Substitutions in a nanobody against an Ldh family oxidoreductase

The target is an Ldh family oxidoreductase: MALESFKAQISLLLEEMVNQPEDQHEIQEQLREKLREMRAMGLPLPADLVELEKRLDDDFYAAGT

The starting nanobody, numbered sequentially, is: QVQLQESGGGSVQAGGSLRLSCVASGSIGSLGMMDWYRQAPGKQRELVAGIDSDGTTEYGDFVKGRFTISRDNAKNTVYLQMDSLKPEDTAVYYCAALVFDDGRRIYFYWGHGTQVTVSS

The two are predicted to dock like this:
């Protein structure tokens, strides 16, 4: 239950980022917060969500230049 | 860019079966998780099933063992086997995919949808 709810929320944020690119930075922050929430609840992140998390951190770092 | 194309939808009687397919094509990069969603008229879109790149699966609560998701990574295709169909399964079914490119970008694509209609 908890995992499928988080995945649905993540999918909605990803759709929003595609549809509202001017809000990309804010949506990326919401994605990070959701992934942190999953880890805080002790949910094991599937490999593709780990890769998503990694790229969100890297993208933010690269965009800062 | 990636295109997702669903197929296999149609009309069946209650208790029947359908098999949906979704093929990803184009500049695919590294294909991550692939999901099936559905949306009935006047309702919000809901997750039906998901499968990540290592084969881990997830199902919405309403599925209750009736549907099975699988993928063929060599064909960049995800399948949804739908058994014991009910009229309330009537909806447009959408494929979605998470894609990671070599440039560290994240992409999320939706297909165009395929109609499933289940008659009593």

None of these binders was made or assayed, so all structures and outcomes are predictions.

Q: With the starting nanobody as the reference, is Leu98→Tyr likely to strengthen binding?

A: No, it is predicted to weaken it. Leu98 in CDR3 only grazes the target's Leu14 and Asp48, and the mutant cannot be placed reliably. There may be too little room for a ring.

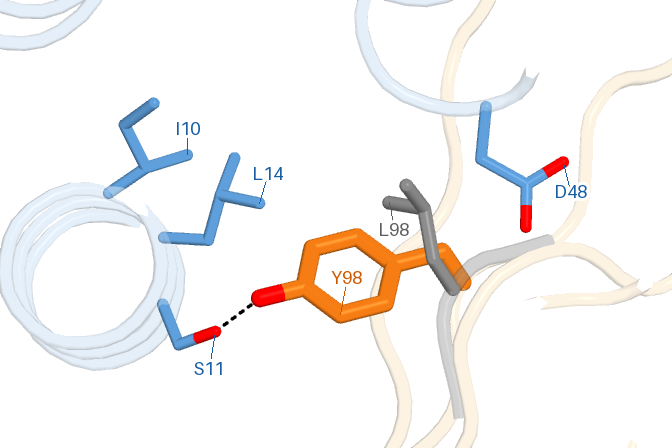
Leu98→Tyr is shown near target Ser11, Leu14 and Asp48, with the old side chain gray, the new one orange and target residues blue. Only one of the repeated predictions is pictured each time, with dashes for its possible hydrogen bonds; the discussion ignores those that don't recur across predictions.

Q: Does Ser30→Arg/Glu58→Asp/Phe108→Tyr push predicted affinity up or down?

A: Up, and this mutant becomes the reference. Ser30 in CDR1 has no steady partner, whereas arginine forms salt bridges with the target's acidic Asp48 and Glu51. The shorter Asp58 in CDR2 keeps the bridge to target Lys7 but leaves Glu4. In CDR3, Tyr108 still rests on target Leu14, without phenylalanine's contacts to Ser11 and Glu15. The new charge pairing plausibly helps, but its share is not isolated.

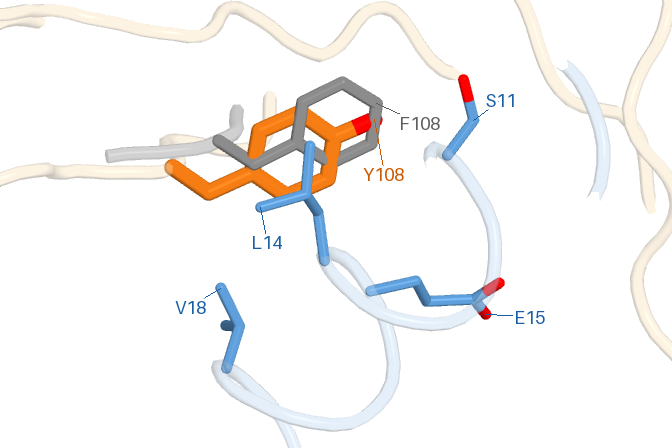
Phe108→Tyr is shown with target Ser11, Leu14, Glu15 and Val18.

Q: Does Thr57→Val reduce the binder's affinity?

A: No, predicted affinity stays about level, and the reference is kept. Neither residue at this CDR2 position steadily touches the target, which may be why trading a hydroxyl for a methyl matters little.

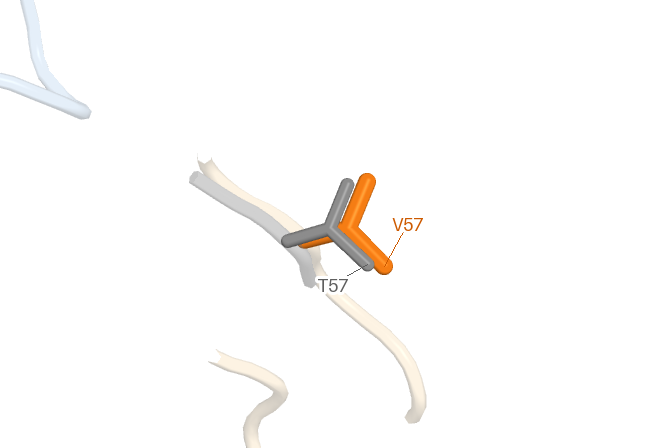
Thr57→Val is shown with no target residue close enough to draw.

Q: How does Met33→Val/Ser53→Tyr/Phe100→Tyr fare against the reference?

A: It is predicted to fare far worse. In the reference, Met33 in CDR1 and Ser53 in CDR2 hydrogen-bond to target Asp48, while Phe100 in CDR3 lies against target Asp48, Glu51, Leu52 and Arg55. Crowding around Asp48 is possible, but there is no dependable model of the mutant to show it.

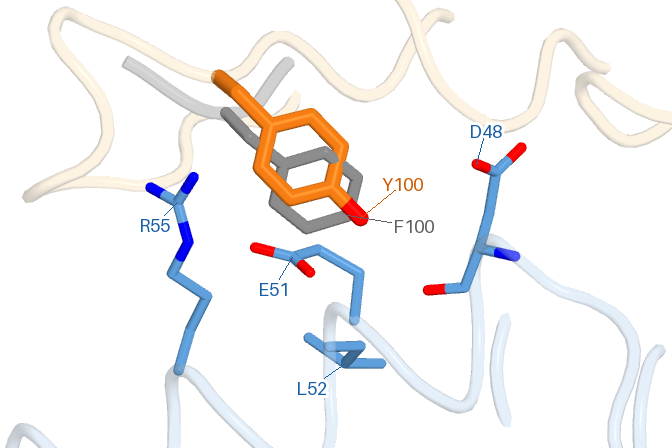
Phe100→Tyr is overlaid on the reference pose beside target Asp48, Glu51, Leu52 and Arg55.

Q: Is Thr56→Asn/Tyr108→Ile likely to strengthen binding?

A: No, much weaker binding is expected. Thr56 in CDR2 touches target Pro46, and Tyr108 covers target Leu14. The mutant finds no convincing fit. Branched isoleucine may be a poor replacement for a flat ring, though the more polar asparagine could also contribute.

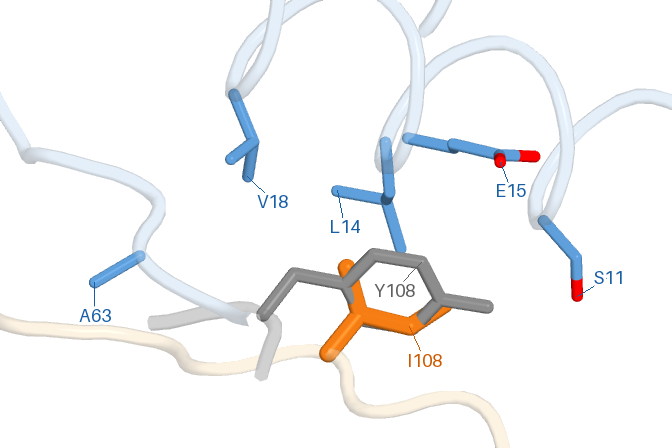
Tyr108→Ile is shown with target Ser11, Leu14, Glu15 and Val18.

Q: Does Tyr108→Arg push affinity up or down?

A: Down, by prediction. Arginine hydrogen-bonds to target Ser11 but gives up the packing on Leu14, and the binder's Phe100 loses touch with target Leu52. This patch seems to suit a phenylalanine or tyrosine ring better than a flexible, charged chain.

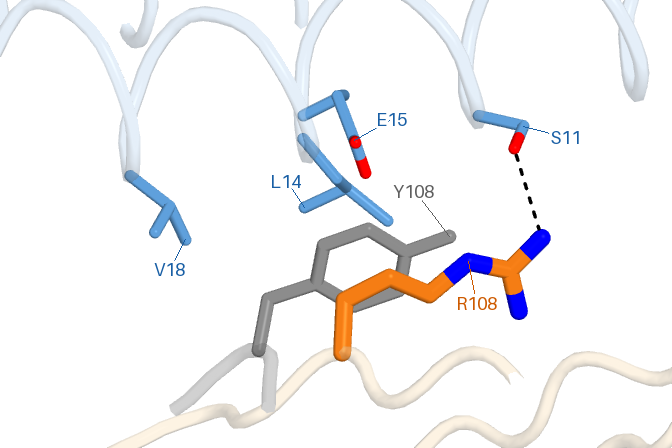
Tyr108→Arg is shown with target Ser11, Leu14, Glu15 and Val18.

Q: Does Arg104→Ile reduce the binder's affinity?

A: No, computed affinity is about the same, and Arg104 stays. This CDR3 position trades contact with target Asp58 for contact with Tyr61, suggesting that it accepts either a charged or a nonpolar side chain.

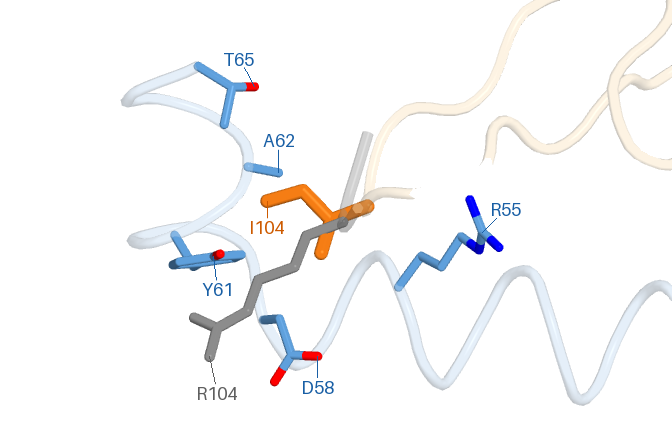
Arg104→Ile is shown with target Arg55, Asp58 and Tyr61.

Q: How does Arg30→Gly/Met34→Arg/Tyr108→Lys compare with the reference?

A: It fares far worse in the prediction, with no trustworthy bound structure. Glycine cannot make Arg30's salt bridges to target Asp48 and Glu51, and lysine removes the ring that meets target Leu14. Met34 in CDR1 has no steady target contact, though a charge there might disturb the nanobody's fold.

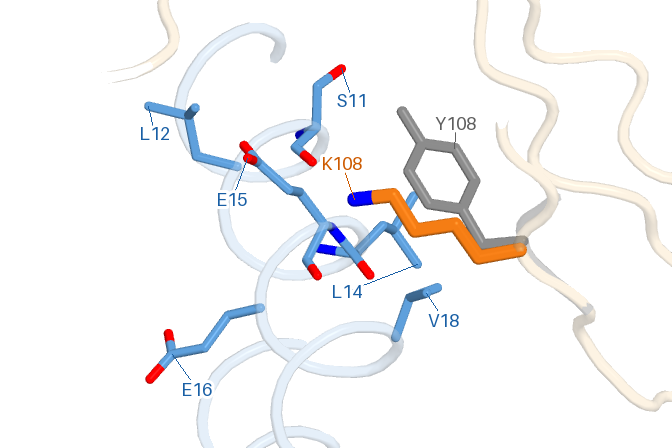
Tyr108→Lys is overlaid on the reference pose beside target Ser11, Leu14, Glu15 and Val18.

Q: Is Arg30→Ser/Asp35→Lys likely to strengthen binding?

A: No, modelled binding weakens. Serine forfeits the salt bridges to target Asp48 and Glu51. Lys35 in CDR1 hydrogen-bonds to target Ser11 as aspartate does, but reverses the charge near target Lys7. Either change could account for the decline.

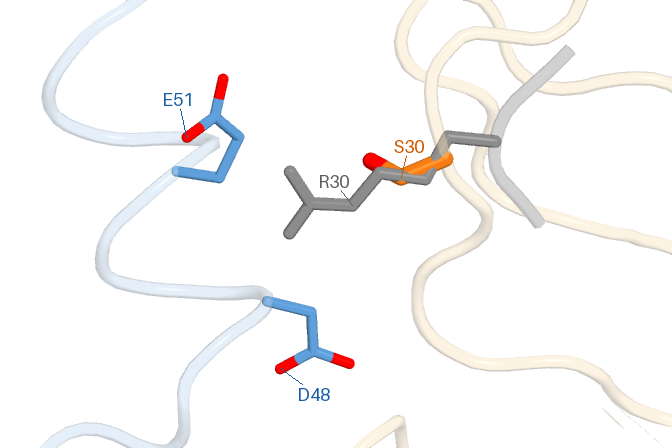
Arg30→Ser is shown with target Asp48 and Glu51.

Q: Does Arg30→Ser/Ser53→Thr/Phe100→Tyr move predicted affinity up or down?

A: Sharply down. All three reference residues meet target Asp48, and the mutant removes a positive charge there while adding a methyl and a hydroxyl. Its placement is too uncertain to show which matters most.

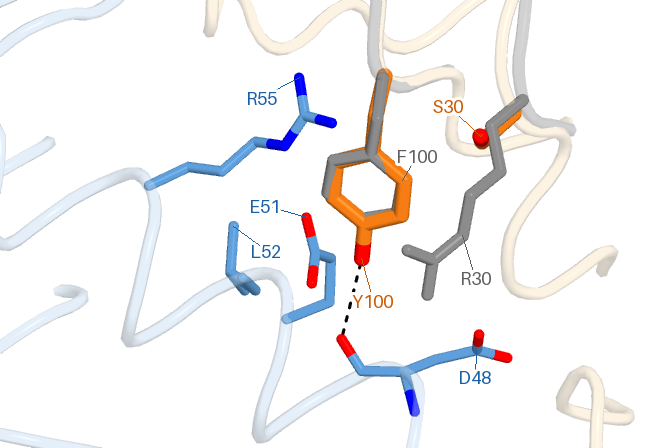
Phe100→Tyr and Arg30→Ser are shown with target Asp48, Glu51, Leu52 and Arg55.

Q: Does Leu98→Ile/Phe100→Asp/Arg104→Phe reduce the binder's affinity?

A: Yes, a large drop is predicted. In the reference, Leu98 brushes the target and Arg104 leans on target Asp58. Replacing Phe100 puts an acid where a ring lies against target Asp48, Glu51 and Leu52. Repulsion and lost packing are reasonable suspects, although no reliable complex emerges to confirm them.

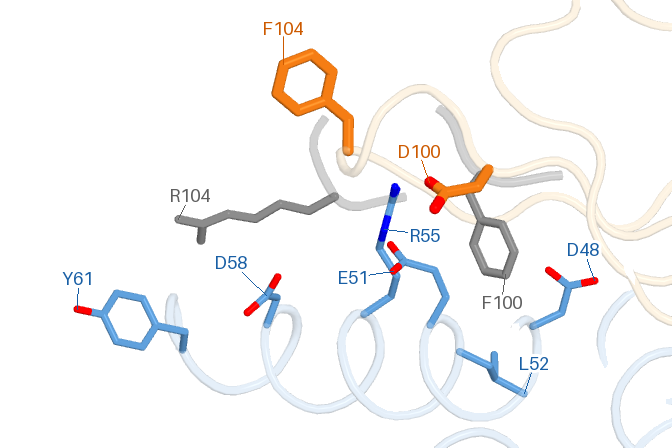
Arg104→Phe and Phe100→Asp are overlaid on the reference pose beside target Asp48, Glu51, Arg55 and Asp58.

Q: How does Ser53→Ala/Arg105→Gly fare against the reference?

A: It is predicted to fare better and becomes the reference. Ala53 keeps the backbone hydrogen bond with target Asp48 and replaces serine's other bond to it with packing. Gly105 in CDR3 keeps the backbone bond with target Arg55, so the arginine side chain appears dispensable. The binder's Asp54 and Thr56 also gain contacts with target Pro46 and Lys7, while its Asp52 loosens from Asp48. Neither substitution can be credited alone.

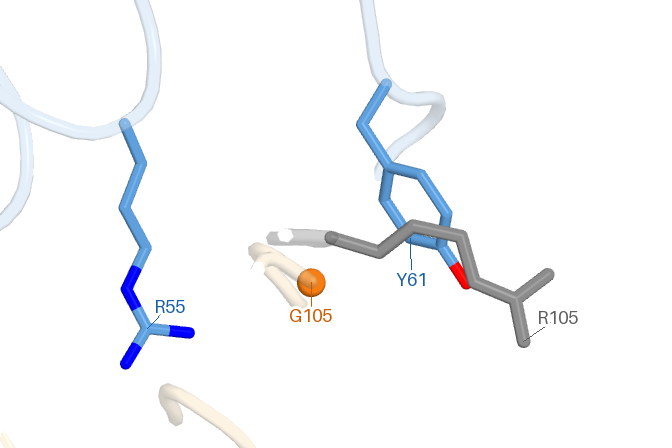
Arg105→Gly is shown with target Arg55 and Tyr61.

Q: Is Asp52→Glu/Tyr108→Trp likely to strengthen binding?

A: No, predicted binding is far weaker. Glu52 in CDR2 gains a salt bridge to target Lys7 but, like aspartate, sits near the negative Asp48. Trp108 keeps target Leu14 and Glu15, gains a hydrogen bond to Ser11's backbone and loses Val18. Elsewhere, the binder's Arg30 nears the like-charged target Arg55, and framework Tyr37 loses its bond to target Ser11. These mixed changes do not readily explain so large a fall.

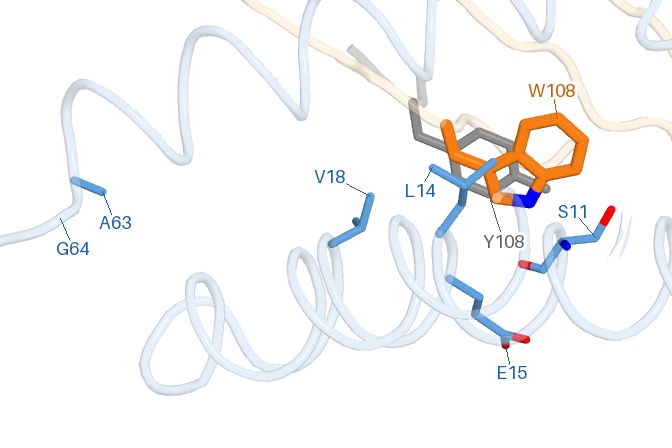
Tyr108→Trp is shown with target Ser11, Leu14, Glu15 and Val18.

Q: Does Thr57→Ser/Tyr107→Ile/Tyr109→His push affinity up or down?

A: Down, as computed. Both CDR3 tyrosines rest on target Gly64, and Thr57 skims target Glu4, while none of the replacements holds a steady contact. Losing the tyrosines' packing against the target's tail may be the cost.

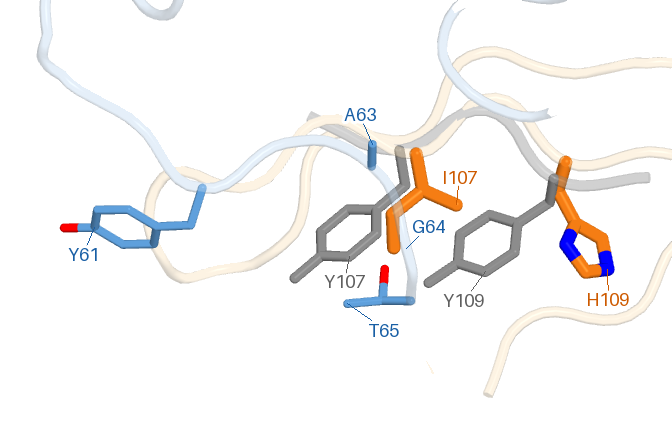
Tyr107→Ile and Tyr109→His are shown with target Tyr61, Ala63, Gly64 and Thr65.

Q: Does Leu98→Tyr/Tyr107→Ala reduce the binder's affinity?

A: Yes, predicted affinity falls steeply. Leu98 now sits against target Leu14, and Tyr107 against target Gly64. As with Leu98→Tyr alone, the binding arrangement is unresolved. Removing the ring at 107 may add to crowding at 98.

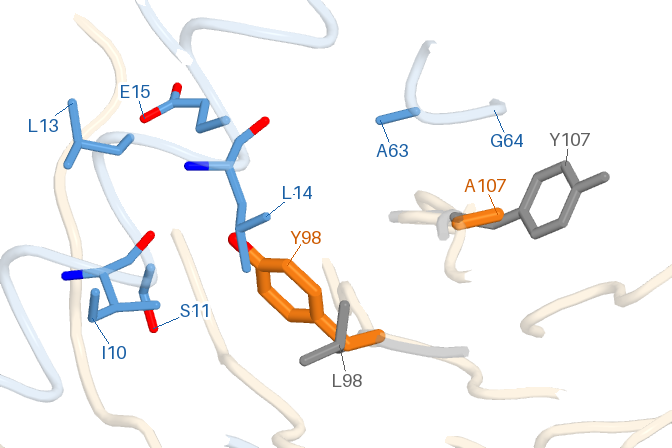
Leu98→Tyr and Tyr107→Ala are overlaid on the reference pose beside target Ser11, Leu14, Ala63 and Gly64.

Q: How does Asp101→Gln/Ile106→Trp compare with the reference?

A: It is expected to fare far worse. In CDR3, Asp101 forms a salt bridge with target Arg55, and Ile106 nestles against target Leu52, Arg55 and Leu56. Glutamine lacks the charge and tryptophan may be too bulky, but the mutant yields no credible structure to check.

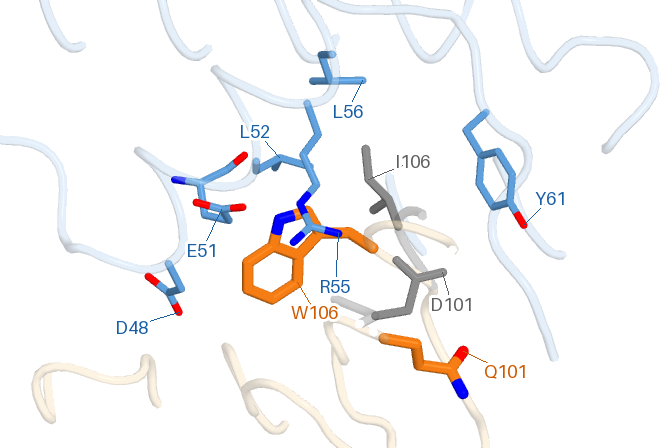
Ile106→Trp and Asp101→Gln are overlaid on the reference pose beside target Leu52, Arg55 and Leu56.

Q: Is Asp52→Leu likely to strengthen binding?

A: Yes, stronger binding is predicted, and the substitution is kept. Aspartate touches target Lys7 and Pro46 but holds a negative charge near Asp48. Leucine keeps those contacts and also packs against target Asp48 and Leu49, while the binder's Met33 gains packing on Lys7 and Leu14 and its Asp35 bridges to Lys7. Replacing repulsion with nonpolar contact is the likely benefit, one that glutamate cannot offer.

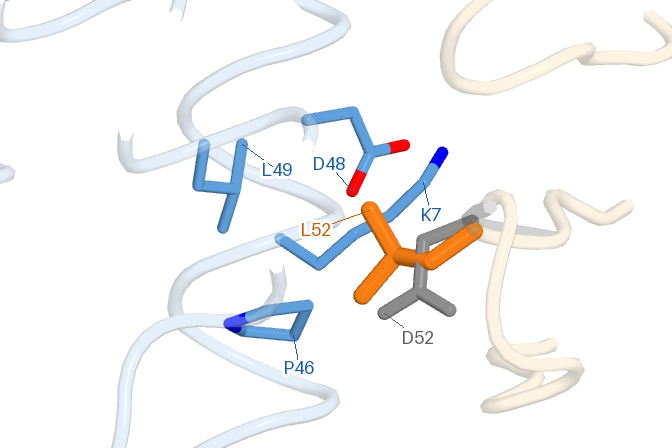
Asp52→Leu is shown with target Lys7, Pro46, Asp48 and Leu49.

The best design carries Ser30→Arg/Asp52→Leu/Ser53→Ala/Glu58→Asp/Arg105→Gly/Phe108→Tyr. It is predicted to bind far better than the starting nanobody, with moderate confidence in the modelled interface.

Its sequence is: QVQLQESGGGSVQAGGSLRLSCVASGSIGRLGMMDWYRQAPGKQRELVAGILADGTTDYGDFVKGRFTISRDNAKNTVYLQMDSLKPEDTAVYYCAALVFDDGRGIYYYWGHGTQVTVSS

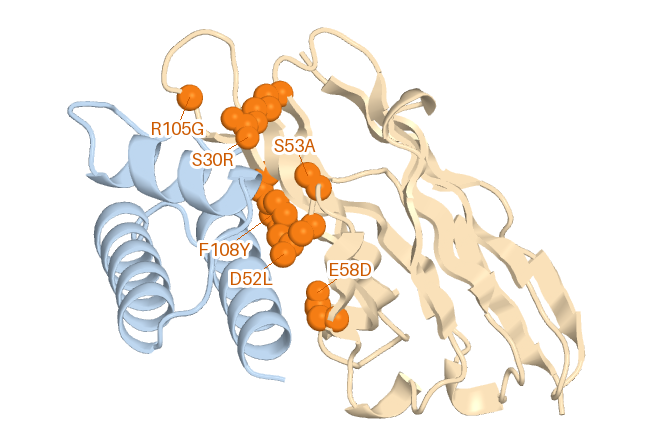
The whole complex is shown with the target pale blue, the binder pale orange and the substituted side chains as orange spheres.

Around the target's Asp48 and Glu51, the predictions favor a binder with a positive Arg30, a nonpolar Leu52, a small Ala53 and an aromatic Phe100, though only the leucine's benefit is isolated. They favor the binder's acidic Asp35 and Asp58 facing target Lys7, its Asp101 paired with target Arg55, and its Ile106 against target Leu52 and Leu56. Target Leu14 is met by the binder's Met33, Leu98 and a medium-sized aromatic ring at 108, while the binder's Tyr107 reaches the target's tail.

Binder positions 57 and 104 appear tolerant, and 105 seems to need only its backbone. The predictions disfavor an acid at 52, tyrosine at 98 and arginine at 108. Less certainly, because the evidence comes from combined substitutions, they also argue against losing Arg30, reversing the charge at 35, enlarging 53, placing isoleucine, lysine or tryptophan at 108, or replacing Phe100, Asp101, Ile106 or Tyr107.